# Antibody Fv mutations against a Thiomicrospira cupin domain-containing protein

Target, a cupin domain-containing protein from Thiomicrospira: MARIEVRSDMTEQERIEKRVPHWPVWEKGVSVFPWFYEFEENCYIVEGEAIVMGGGMEPITIKAGDFVTFEEGLTCRWEITQPLKKHYQLG

Starting Fv, numbered sequentially along each chain: VH: QVQLVQSGAEVKKPGSSVKVSCKASGGSFITDIISWVRQAPGQGLEWMGGIIPFYGITNYAQKFQGRVTITADESTSTAYMELSSLRSEDTAVYYCARIVVDDGGKKIIVWGQGTTVTVSS VL: QSVLTQPPSVSEAPRQRVTISCSGSSSNIGSKNVNWYQQLPGKAPKLLIYYNNNRASGVSDRFSGSKSGTSASLAISGLQSEDEADYYCAASEGKILTTVFGGGTQLTVL

Modelled complex:
């Protein structure tokens, strides 16, 4: 079963080493939508807050400062509760 | 419930362009991934390119780079594939395919019915 | 020819089991997931197996997929005449969205 991994402790130096600031940016306002991870996604949440629900797992809250990995094959539902901005990398 | 309906067959002259449409119904269009695949008579399946409308990302097979353009129009839930500088070897059935997820969390790939494009002088 | 290699045809008697192979490389099957499609004559392809071994909705449990190293297999047990079709494997390779197909395998049930 595909999982979501959240790190709230990633340092600025680690983000620079992973080149997160060079990843494309995505933004979305308050909304609810389903999503399927055809590809693994790594993302760093710059602003905002969302609840992600999927696959019988407990709901996960993600917020600014979190680095999140969504495994390939995950089906989920996003509820963006505060306008969200993230850097993301597919694949 | 989830469907893709493609535009009708086309007969084209060499050197011209064709634009095939693929209208989605059911599910959420913006969260879909849409691919275009063609099949020449008696041949296998050949991937041409795809689009992730949610992120505005397109990628194309190297063979078609420079000749193919794939777009999506969220307001009409329609994807398009345009192939330019047509030649006789572009004669094929062109399919769109849509990746969606059902209510039970299962992956569904829905294919359009196909659009026959014939290139003849 | 095709990036993924499949036998051009296979045949087997009714109620028996057949396997269809799909050979690739470390850049596709070796590191990416495999889908299998069935194409009946004159029809659009239909998804059978996704992510190597998951059956699509409505697909009989007579169909199963597996992957080992750089190769994948589709197995069909209890063969029926309605299984006669072309079968294609597919996998990602390179940039996201990029898909490669096998050349297709024509199954005959004798």
């Amino acid at each position: 079963m595909a999982r979501i991994e959240v790190r709230s402790d990633m340092t600025e130096q680690e983000r620079i080493e992973k080149r997160v600031p060079h990843w494309p940016v995505w933004e979305k306002g308050v909304s609810v939508f389903p999503w399927f991870y055809e590809f693994e996604e790594n993302c760093y949440i710059v602003e905002g807050e969302a609840i992600v629900m999927g696959g019988g797992m407990e709901p996960i809250t993600i917020k600014a400062g979190d680095f999140v990995t969504f495994e390939e094959g995950l089906t989920c539902r996003w509820e963006i509760t505060q306008p969200l901005k993230k850097h993301y990398q597919l694949g | 419930q989830v469907q893709l309906v493609q535009s009708g067959a086309e007969v084209k002259k060499p050197g011209s362009s064709v634009k095939v449409s693929c209208k989605a119904s059911g599910g959420s269009f913006i969260t879909d991934i849409i691919s275009w695949v063609r099949q020449a008579p008696g041949q296998g399946l050949e991937w041409m390119g795809g689009i992730i409308p949610f992120y505005g990302i397109t990628n194309y097979a190297q063979k078609f780079q420079g000749r193919v353009t794939i777009t999506a129009d969220e307001s009409t839930s329609t994807a398009y594939m345009e192939l330019s500088s047509l030649r006789s070897e572009d004669t094929a059935v062109y399919y769109c395919a849509r990746i969606v997820v059902d209510d039970g969390g299962k992956k569904i790939i829905v294919w359009g019915q196909g659009t026959t494009v014939t290139v003849s002088s | 020819q095709s990036v993924l290699t499949q036998p051009p045809s296979v045949s087997e008697a009714p109620r028996q089991r057949v396997t269809i192979s799909c050979s690739g490389s470390s850049s596709n099957i070796g590191s990416k997931n495999v889908n299998w499609y069935q194409q009946l004559p004159g029809k659009a392809p239909k998804l059978l197996i996704y992510y190597n071994n998951n059956r699509a909705s409505g697909v009989s449990d007579r169909f199963s997929g597996s992957k080992s190293g750089t190769s994948a297999s589709l197995a069909i047990s209890g063969l029926q005449s309605e299984d006669e079709a072309d079968y294609y494997c597919a996998a990602s390779e390179g940039k996201i969205l990029t898909t490669v197909f096998g050349g297709g395998t024509q199954l005959t049930v004798l």

All structures and binding changes here were computed from predicted interfaces rather than measured.

## CDR-H2 and the target surface around E41 and K86

The first mutant was VH I52T+Y55F+G105P. VH Y55 had packed against target W26, E41, K86, Y88 and L90, hydrogen-bonding to E41 and K86. VH I52 had grazed target W35, F39 and L90, and VH G105 had grazed T75. The predicted affinity of this mutant fell far short of the starting design's. No reliable pose emerged. Phenylalanine lacks the hydroxyl that can bond to both an acid and an amine, a plausible cause, although the other mutations may have contributed.

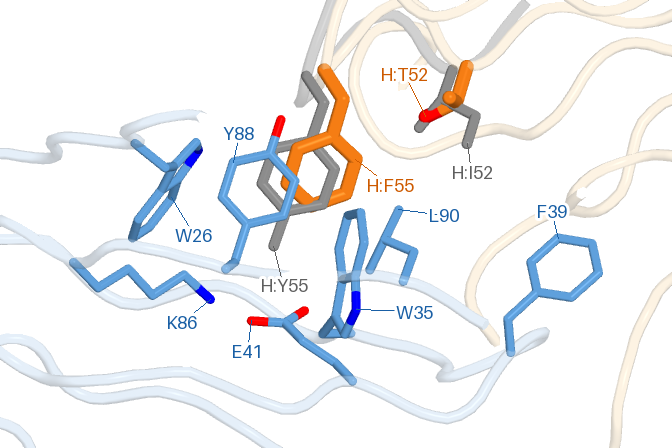
VH Y55F and I52T near target W26, W35, E41, K86 and Y88, with old side chains in gray, new ones in orange and target residues in blue. In every panel, a dashed line is a polar contact in that particular model; the text counts only contacts that most of the models share.

VH Y55R+K107L with VL I96Y changed the same tyrosine and two other contact residues. VH K107 had lain against target F36 and formed a salt bridge with E38, while VL I96 had rested on target F39 and L90. Next to the starting design, this mutant was predicted to bind far worse. Its placement was uncertain, but leucine cannot form a salt bridge, and arginine would bring a positive charge toward target K86.

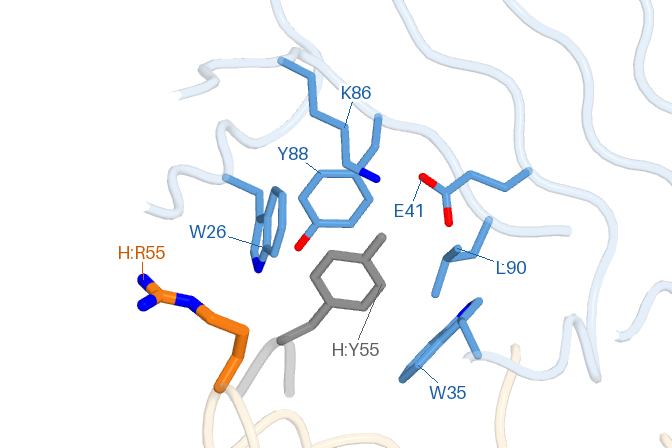
VH Y55R near target W26, E41, K86 and Y88, with the mutant laid onto the earlier design's pose.

In VH Y55R+I57F+I99V, the arginine came with changes at two marginal contacts: VH I57 had brushed target Y88 and L90, and VH I99 had brushed E38. With these mutations, modelled affinity dropped steeply. There was again no dependable pose. VH K107 and VL I96 were intact this time, which put more suspicion on the loss of the tyrosine.

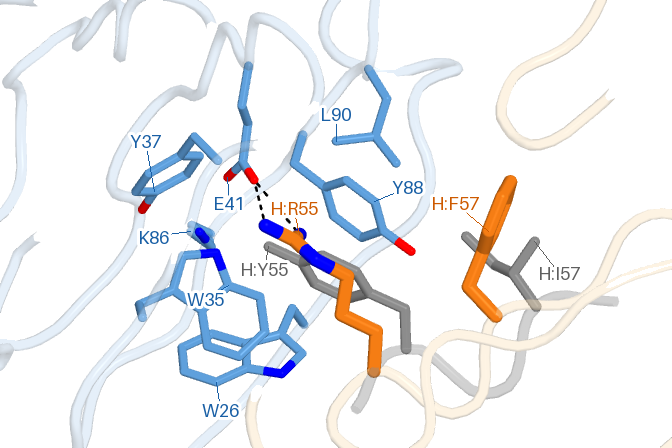
VH Y55R and I57F near target W26, E41, K86, Y88 and L90.

VH Y55F+G105S with VL L97M altered the tyrosine, the glycine beside target T75, and a leucine in light contact with target F39. The computed affinity trailed far behind that of the starting design. The model could not place the mutant with confidence. As in the first mutant, an aromatic ring without the hydroxyl seemed insufficient, though both mutants had also changed VH G105.

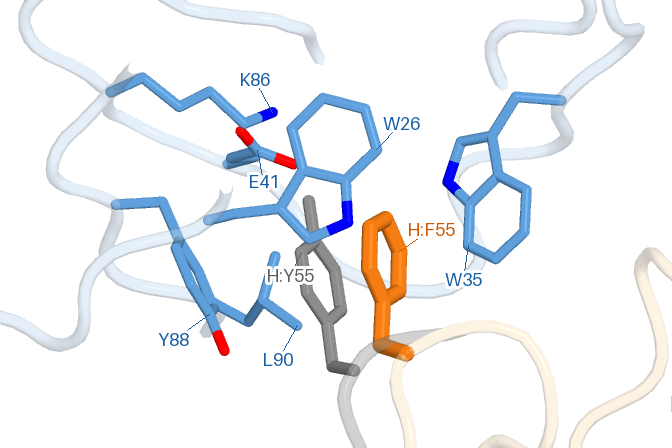
VH Y55F near target W26, E41, K86 and Y88.

VH Y55V+I57L+I99M put a small branched residue in place of the tyrosine and exchanged the isoleucines that had skimmed target Y88, L90 and E38. Compared with the starting design, it was expected to bind much more weakly. No trustworthy pose was found. Valine has neither the reach nor the polar group to serve target E41 and K86 as tyrosine did.

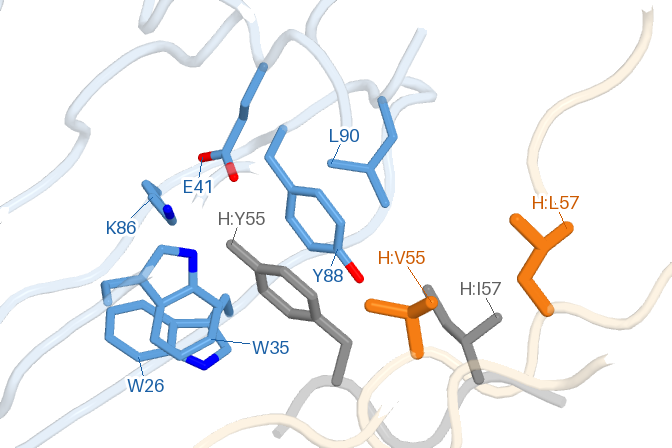
VH Y55V and I57L near target E41, K86, Y88 and L90.

## CDR-H2 at target W26, F33 and W35

The next mutant paired VH F54M with VL K95S. VH F54 had sat against the aromatic target residues W26, F33 and W35, whereas VL K95 had made no lasting contact. Predicted affinity rose sharply, and this became the best design so far. VH M54 kept the aromatic contacts, reached target K28 and formed a backbone hydrogen bond with W26. VH T31 also gained packing on target F33. A flexible methionine may fit among these rings better than a rigid phenyl group. VL S95 stayed clear of the target, but an indirect contribution could not be excluded.

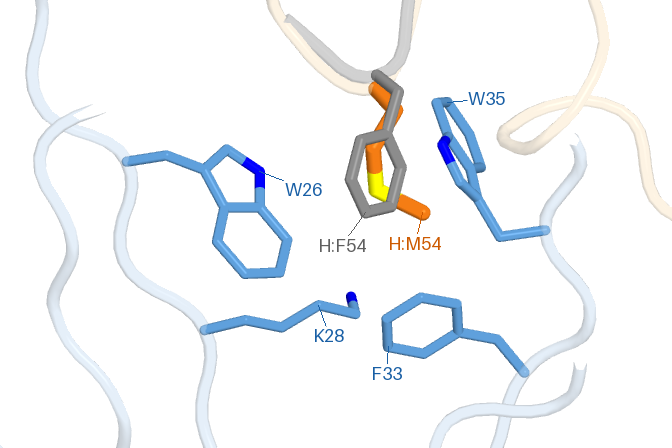
VH F54M with target W26, K28, F33 and W35.

## CDR-H3 and CDR-L1 along target E72 to R77

VH V100F+G105L with VL K32H followed. Of the old residues, only VH G105 had any steady contact, a faint one with target T75. The predicted affinity exceeded that of the best design so far, and all three mutations were carried forward. VH L105 packed against target G54, T75 and C76 and made a backbone hydrogen bond to T75. VL H32 lay against target E72 and hydrogen-bonded to it, while VH F100 only grazed F36. VH V101 gained target P34 and W35, and VL N33 gained a backbone bond to E72, although VH K107 came off F36. The leucine and histidine probably helped by covering little-used surface, but their effects were not separated.

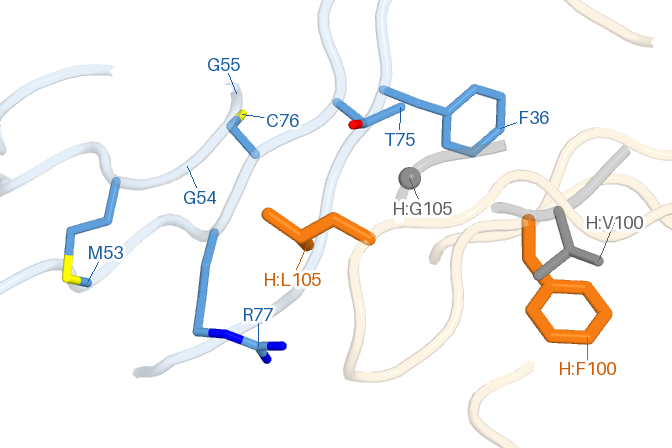
VH G105L and V100F near target F36, G54, T75 and C76.

## CDR-H2, CDR-H3 and CDR-L3 across the target's strands

VH I52V+M54W+Y55M changed three CDR-H2 residues. VH I52 had brushed target W35 and L90, VH M54 had lain among W26, K28, F33 and W35, and VH Y55 had bridged E41 and K86. Next to the best design so far, the mutant was modelled as a far weaker binder. Its pose was unresolved. Methionine could not reproduce the tyrosine's hydrogen bonds, and tryptophan may have been too bulky at VH 54.

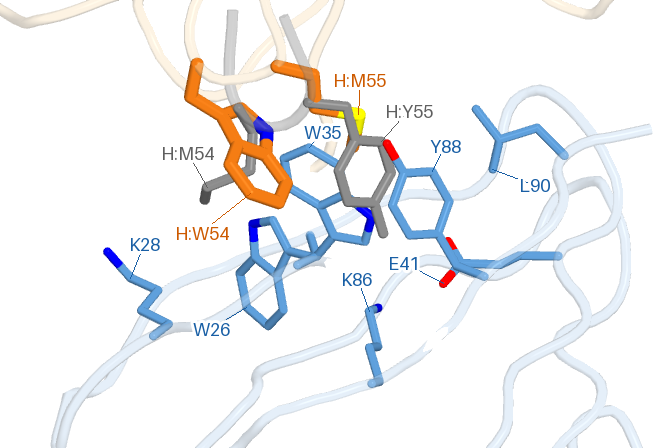
VH Y55M and M54W near target W26, K28, W35, E41 and K86, with the mutant laid onto the earlier design's pose.

VH Y55N+L105F with VL S92V replaced the bridging tyrosine, the leucine on target G54, T75 and C76, and a serine resting on target F39. With these introduced, computed affinity fell heavily. No credible pose was obtained. Asparagine is polar but probably too short to stand in for tyrosine, and the effects of the other two mutations could not be read.

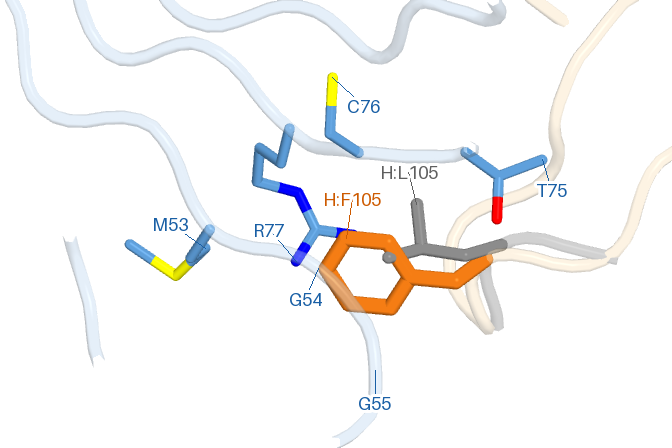
VH L105F near target G54, T75 and C76.

VH L105V with VL G94A shortened that same leucine and changed a glycine that had no steady target contact. The predicted affinity trailed that of the best design so far. VH V105 kept the backbone bond to target T75 but lost the packing on G54, T75 and C76, and VL Y51 also left T75. New polar contacts, including a salt bridge from VH D103 to target R77, did not make up the difference. This suggested that the reach of the leucine side chain mattered.

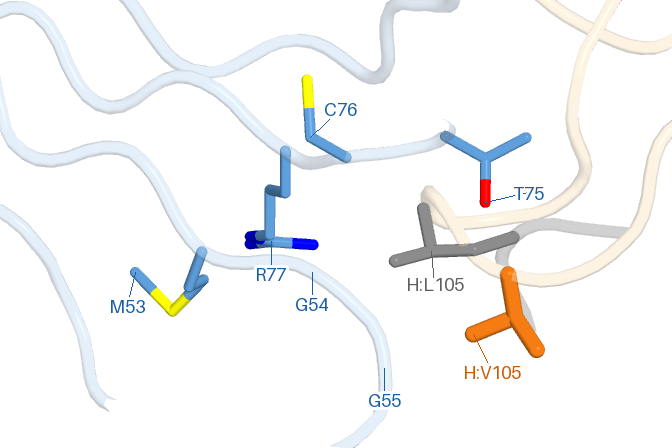
VH L105V near target G54, T75 and C76.

VH M54I with VL S92N exchanged the methionine among the target's aromatic rings and the serine on target F39. Against the best design so far, this mutant was predicted to bind far worse. VH I54 retained target W26 and W35 but lost K28, F33 and the backbone bond. VH T31 slipped off target F33, VH Y55 no longer packed on K86, and VL N92 only skimmed E38, F39 and E72. The shorter, branched isoleucine may have seated the loop less well, though the asparagine could share the blame.

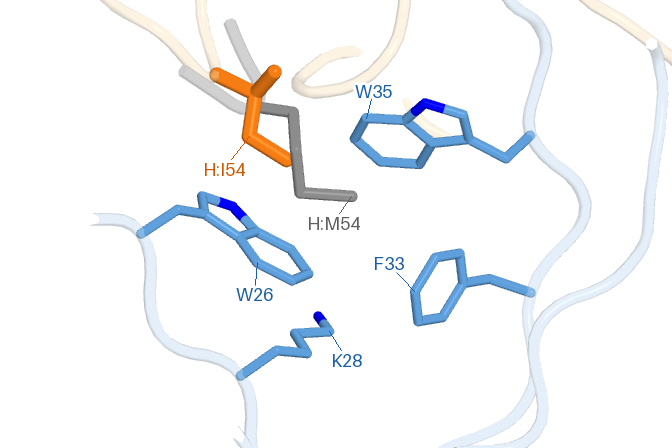
VH M54I near target W26, K28, F33 and W35.

VH M54F+F100L+L105T restored the original residue at VH 54 and changed the CDR-H3 residues that had grazed target F36 and covered G54, T75 and C76. Modelled affinity dropped by a wide margin. VH F54 touched the same target residues as methionine had, without the backbone bond. VH L100 still grazed target F36, and VH T105 scarcely reached T75. Packing was also lost between VH V101 and target W35, and between VL H32 and target E72. The result fitted a preference for methionine at VH 54 and leucine at VH 105, without isolating either.

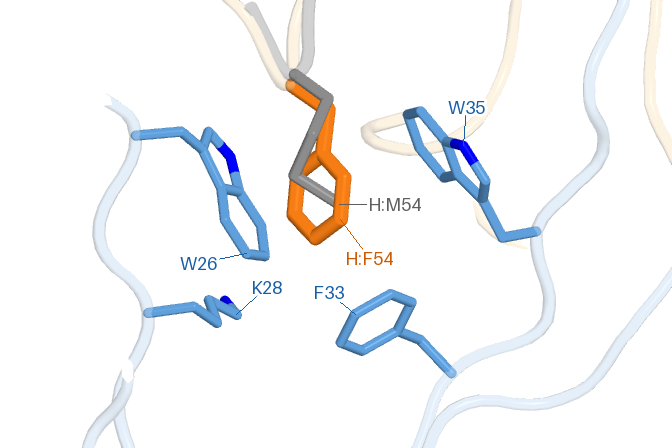
VH M54F near target W26, K28, F33 and W35.

## The light chain, CDR-H1 and their neighbours

VH P53I+I57T was combined with VL N33K. VH P53 had made no steady contact, VH I57 had brushed target Y88 and L90, and VL N33 had a backbone hydrogen bond with target E72. The predicted affinity surpassed that of the best design so far, and this mutant took its place. VL K33 kept the bond and added packing on target E72. A positive side chain plausibly suited this acidic spot, although no salt bridge appeared. VH I53 and T57 added no contacts, so any part they played was unexplained. The gain came despite the loss of the backbone bond between VH M54 and target W26.

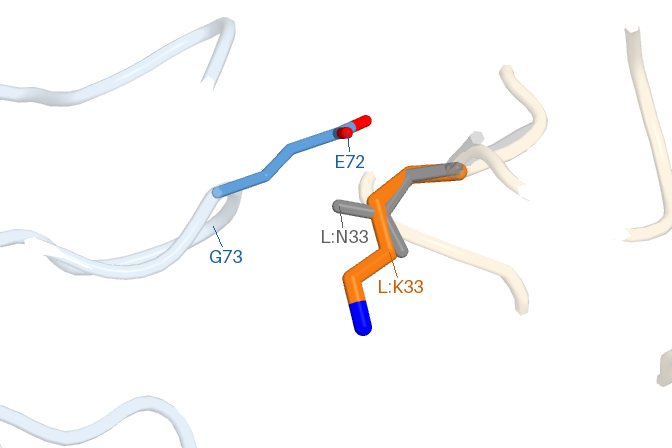
VL N33K with target E72 and G73.

VH T31I+Y55K changed a threonine lying on target F33 and W35, along with the tyrosine bonded to E41 and K86. Next to the best design so far, it was expected to bind far worse. VH I31 kept the threonine's contacts. VH K55 formed a salt bridge with target E41 and packed on Y88, but it sat close to the like charge of K86 and gave up W26 and L90. VH M54 also lost target F33. Satisfying the acid alone apparently could not offset the repulsion and the missing ring.

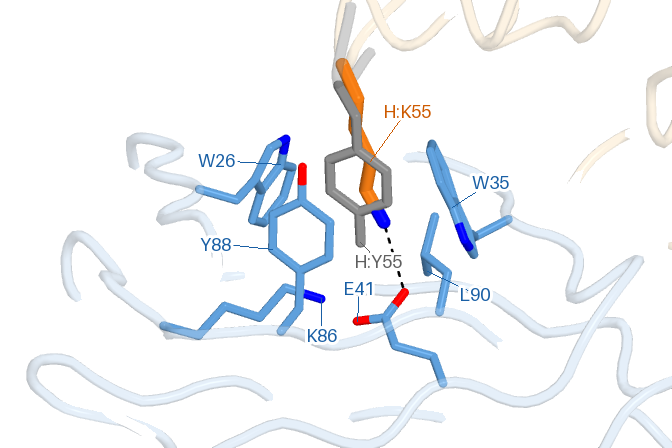
VH Y55K near target W26, E41, K86, Y88 and L90.

VH I99V+D103E with VL L97Y altered an isoleucine on target F36, an aspartate with a backbone hydrogen bond to R77, and a leucine on F39. With these introduced, predicted affinity held roughly steady, and the mutations were not kept. Both conservative VH changes preserved their contacts. VL Y97 packed on target F39 and L90, but VL I96 lost those same residues, so the larger ring seemed to take over existing contacts rather than add to them.

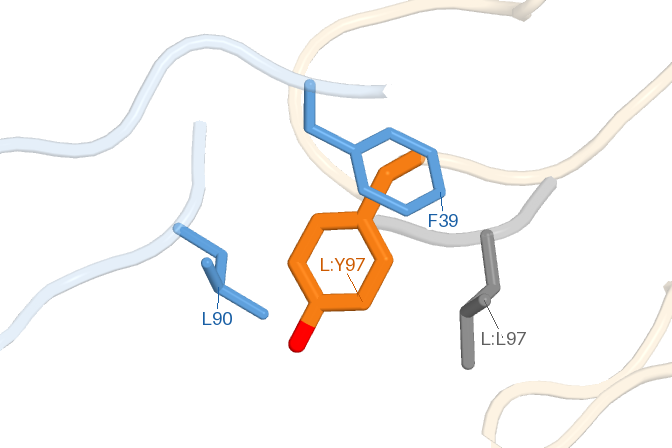
VL L97Y with target F39 and L90, with the old binder laid onto the new pose.

## The whole interface

The best design overall carried VH P53I+F54M+I57T+V100F+G105L and VL K32H+N33K+K95S. It had a confidently modelled interface and was predicted to bind far better than the starting Fv.

Final sequence: VH: QVQLVQSGAEVKKPGSSVKVSCKASGGSFITDIISWVRQAPGQGLEWMGGIIIMYGTTNYAQKFQGRVTITADESTSTAYMELSSLRSEDTAVYYCARIFVDDGLKKIIVWGQGTTVTVSS VL: QSVLTQPPSVSEAPRQRVTISCSGSSSNIGSHKVNWYQQLPGKAPKLLIYYNNNRASGVSDRFSGSKSGTSASLAISGLQSEDEADYYCAASEGSILTTVFGGGTQLTVL

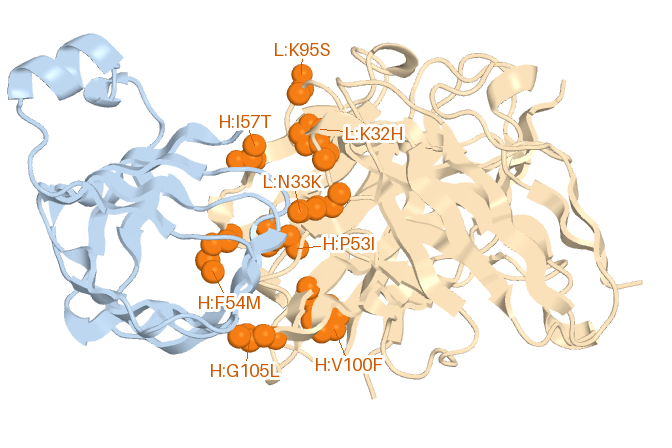
The final complex, with the target in pale blue, the binder in pale orange and side chains that differ from the start as orange spheres.

Above all, the predictions favored tyrosine at VH 55, with its ring against target W26, Y88 and L90 and its hydroxyl serving both E41 and K86. Every mutant that replaced it fared far worse, although each also carried other mutations. At VH 54 they favored a flexible methionine among target W26, K28, F33 and W35. At VH 105 they favored leucine, which was long enough to cover target G54, T75 and C76.

Around these positions, the favored design met the target's acids with hydrogen-bonding or positive residues: VL H32 and K33 at E72, and VH K107 and VL Y51 at E38. It covered target F36 with VH I33, I99 and V101, and target F39 with VH I52 and VL I96 and L97. The predictions argued against losing the ring or hydroxyl at VH 55, placing a positive charge beside target K86, using branched or aromatic residues at VH 54, and shortening the side chain at VH 105.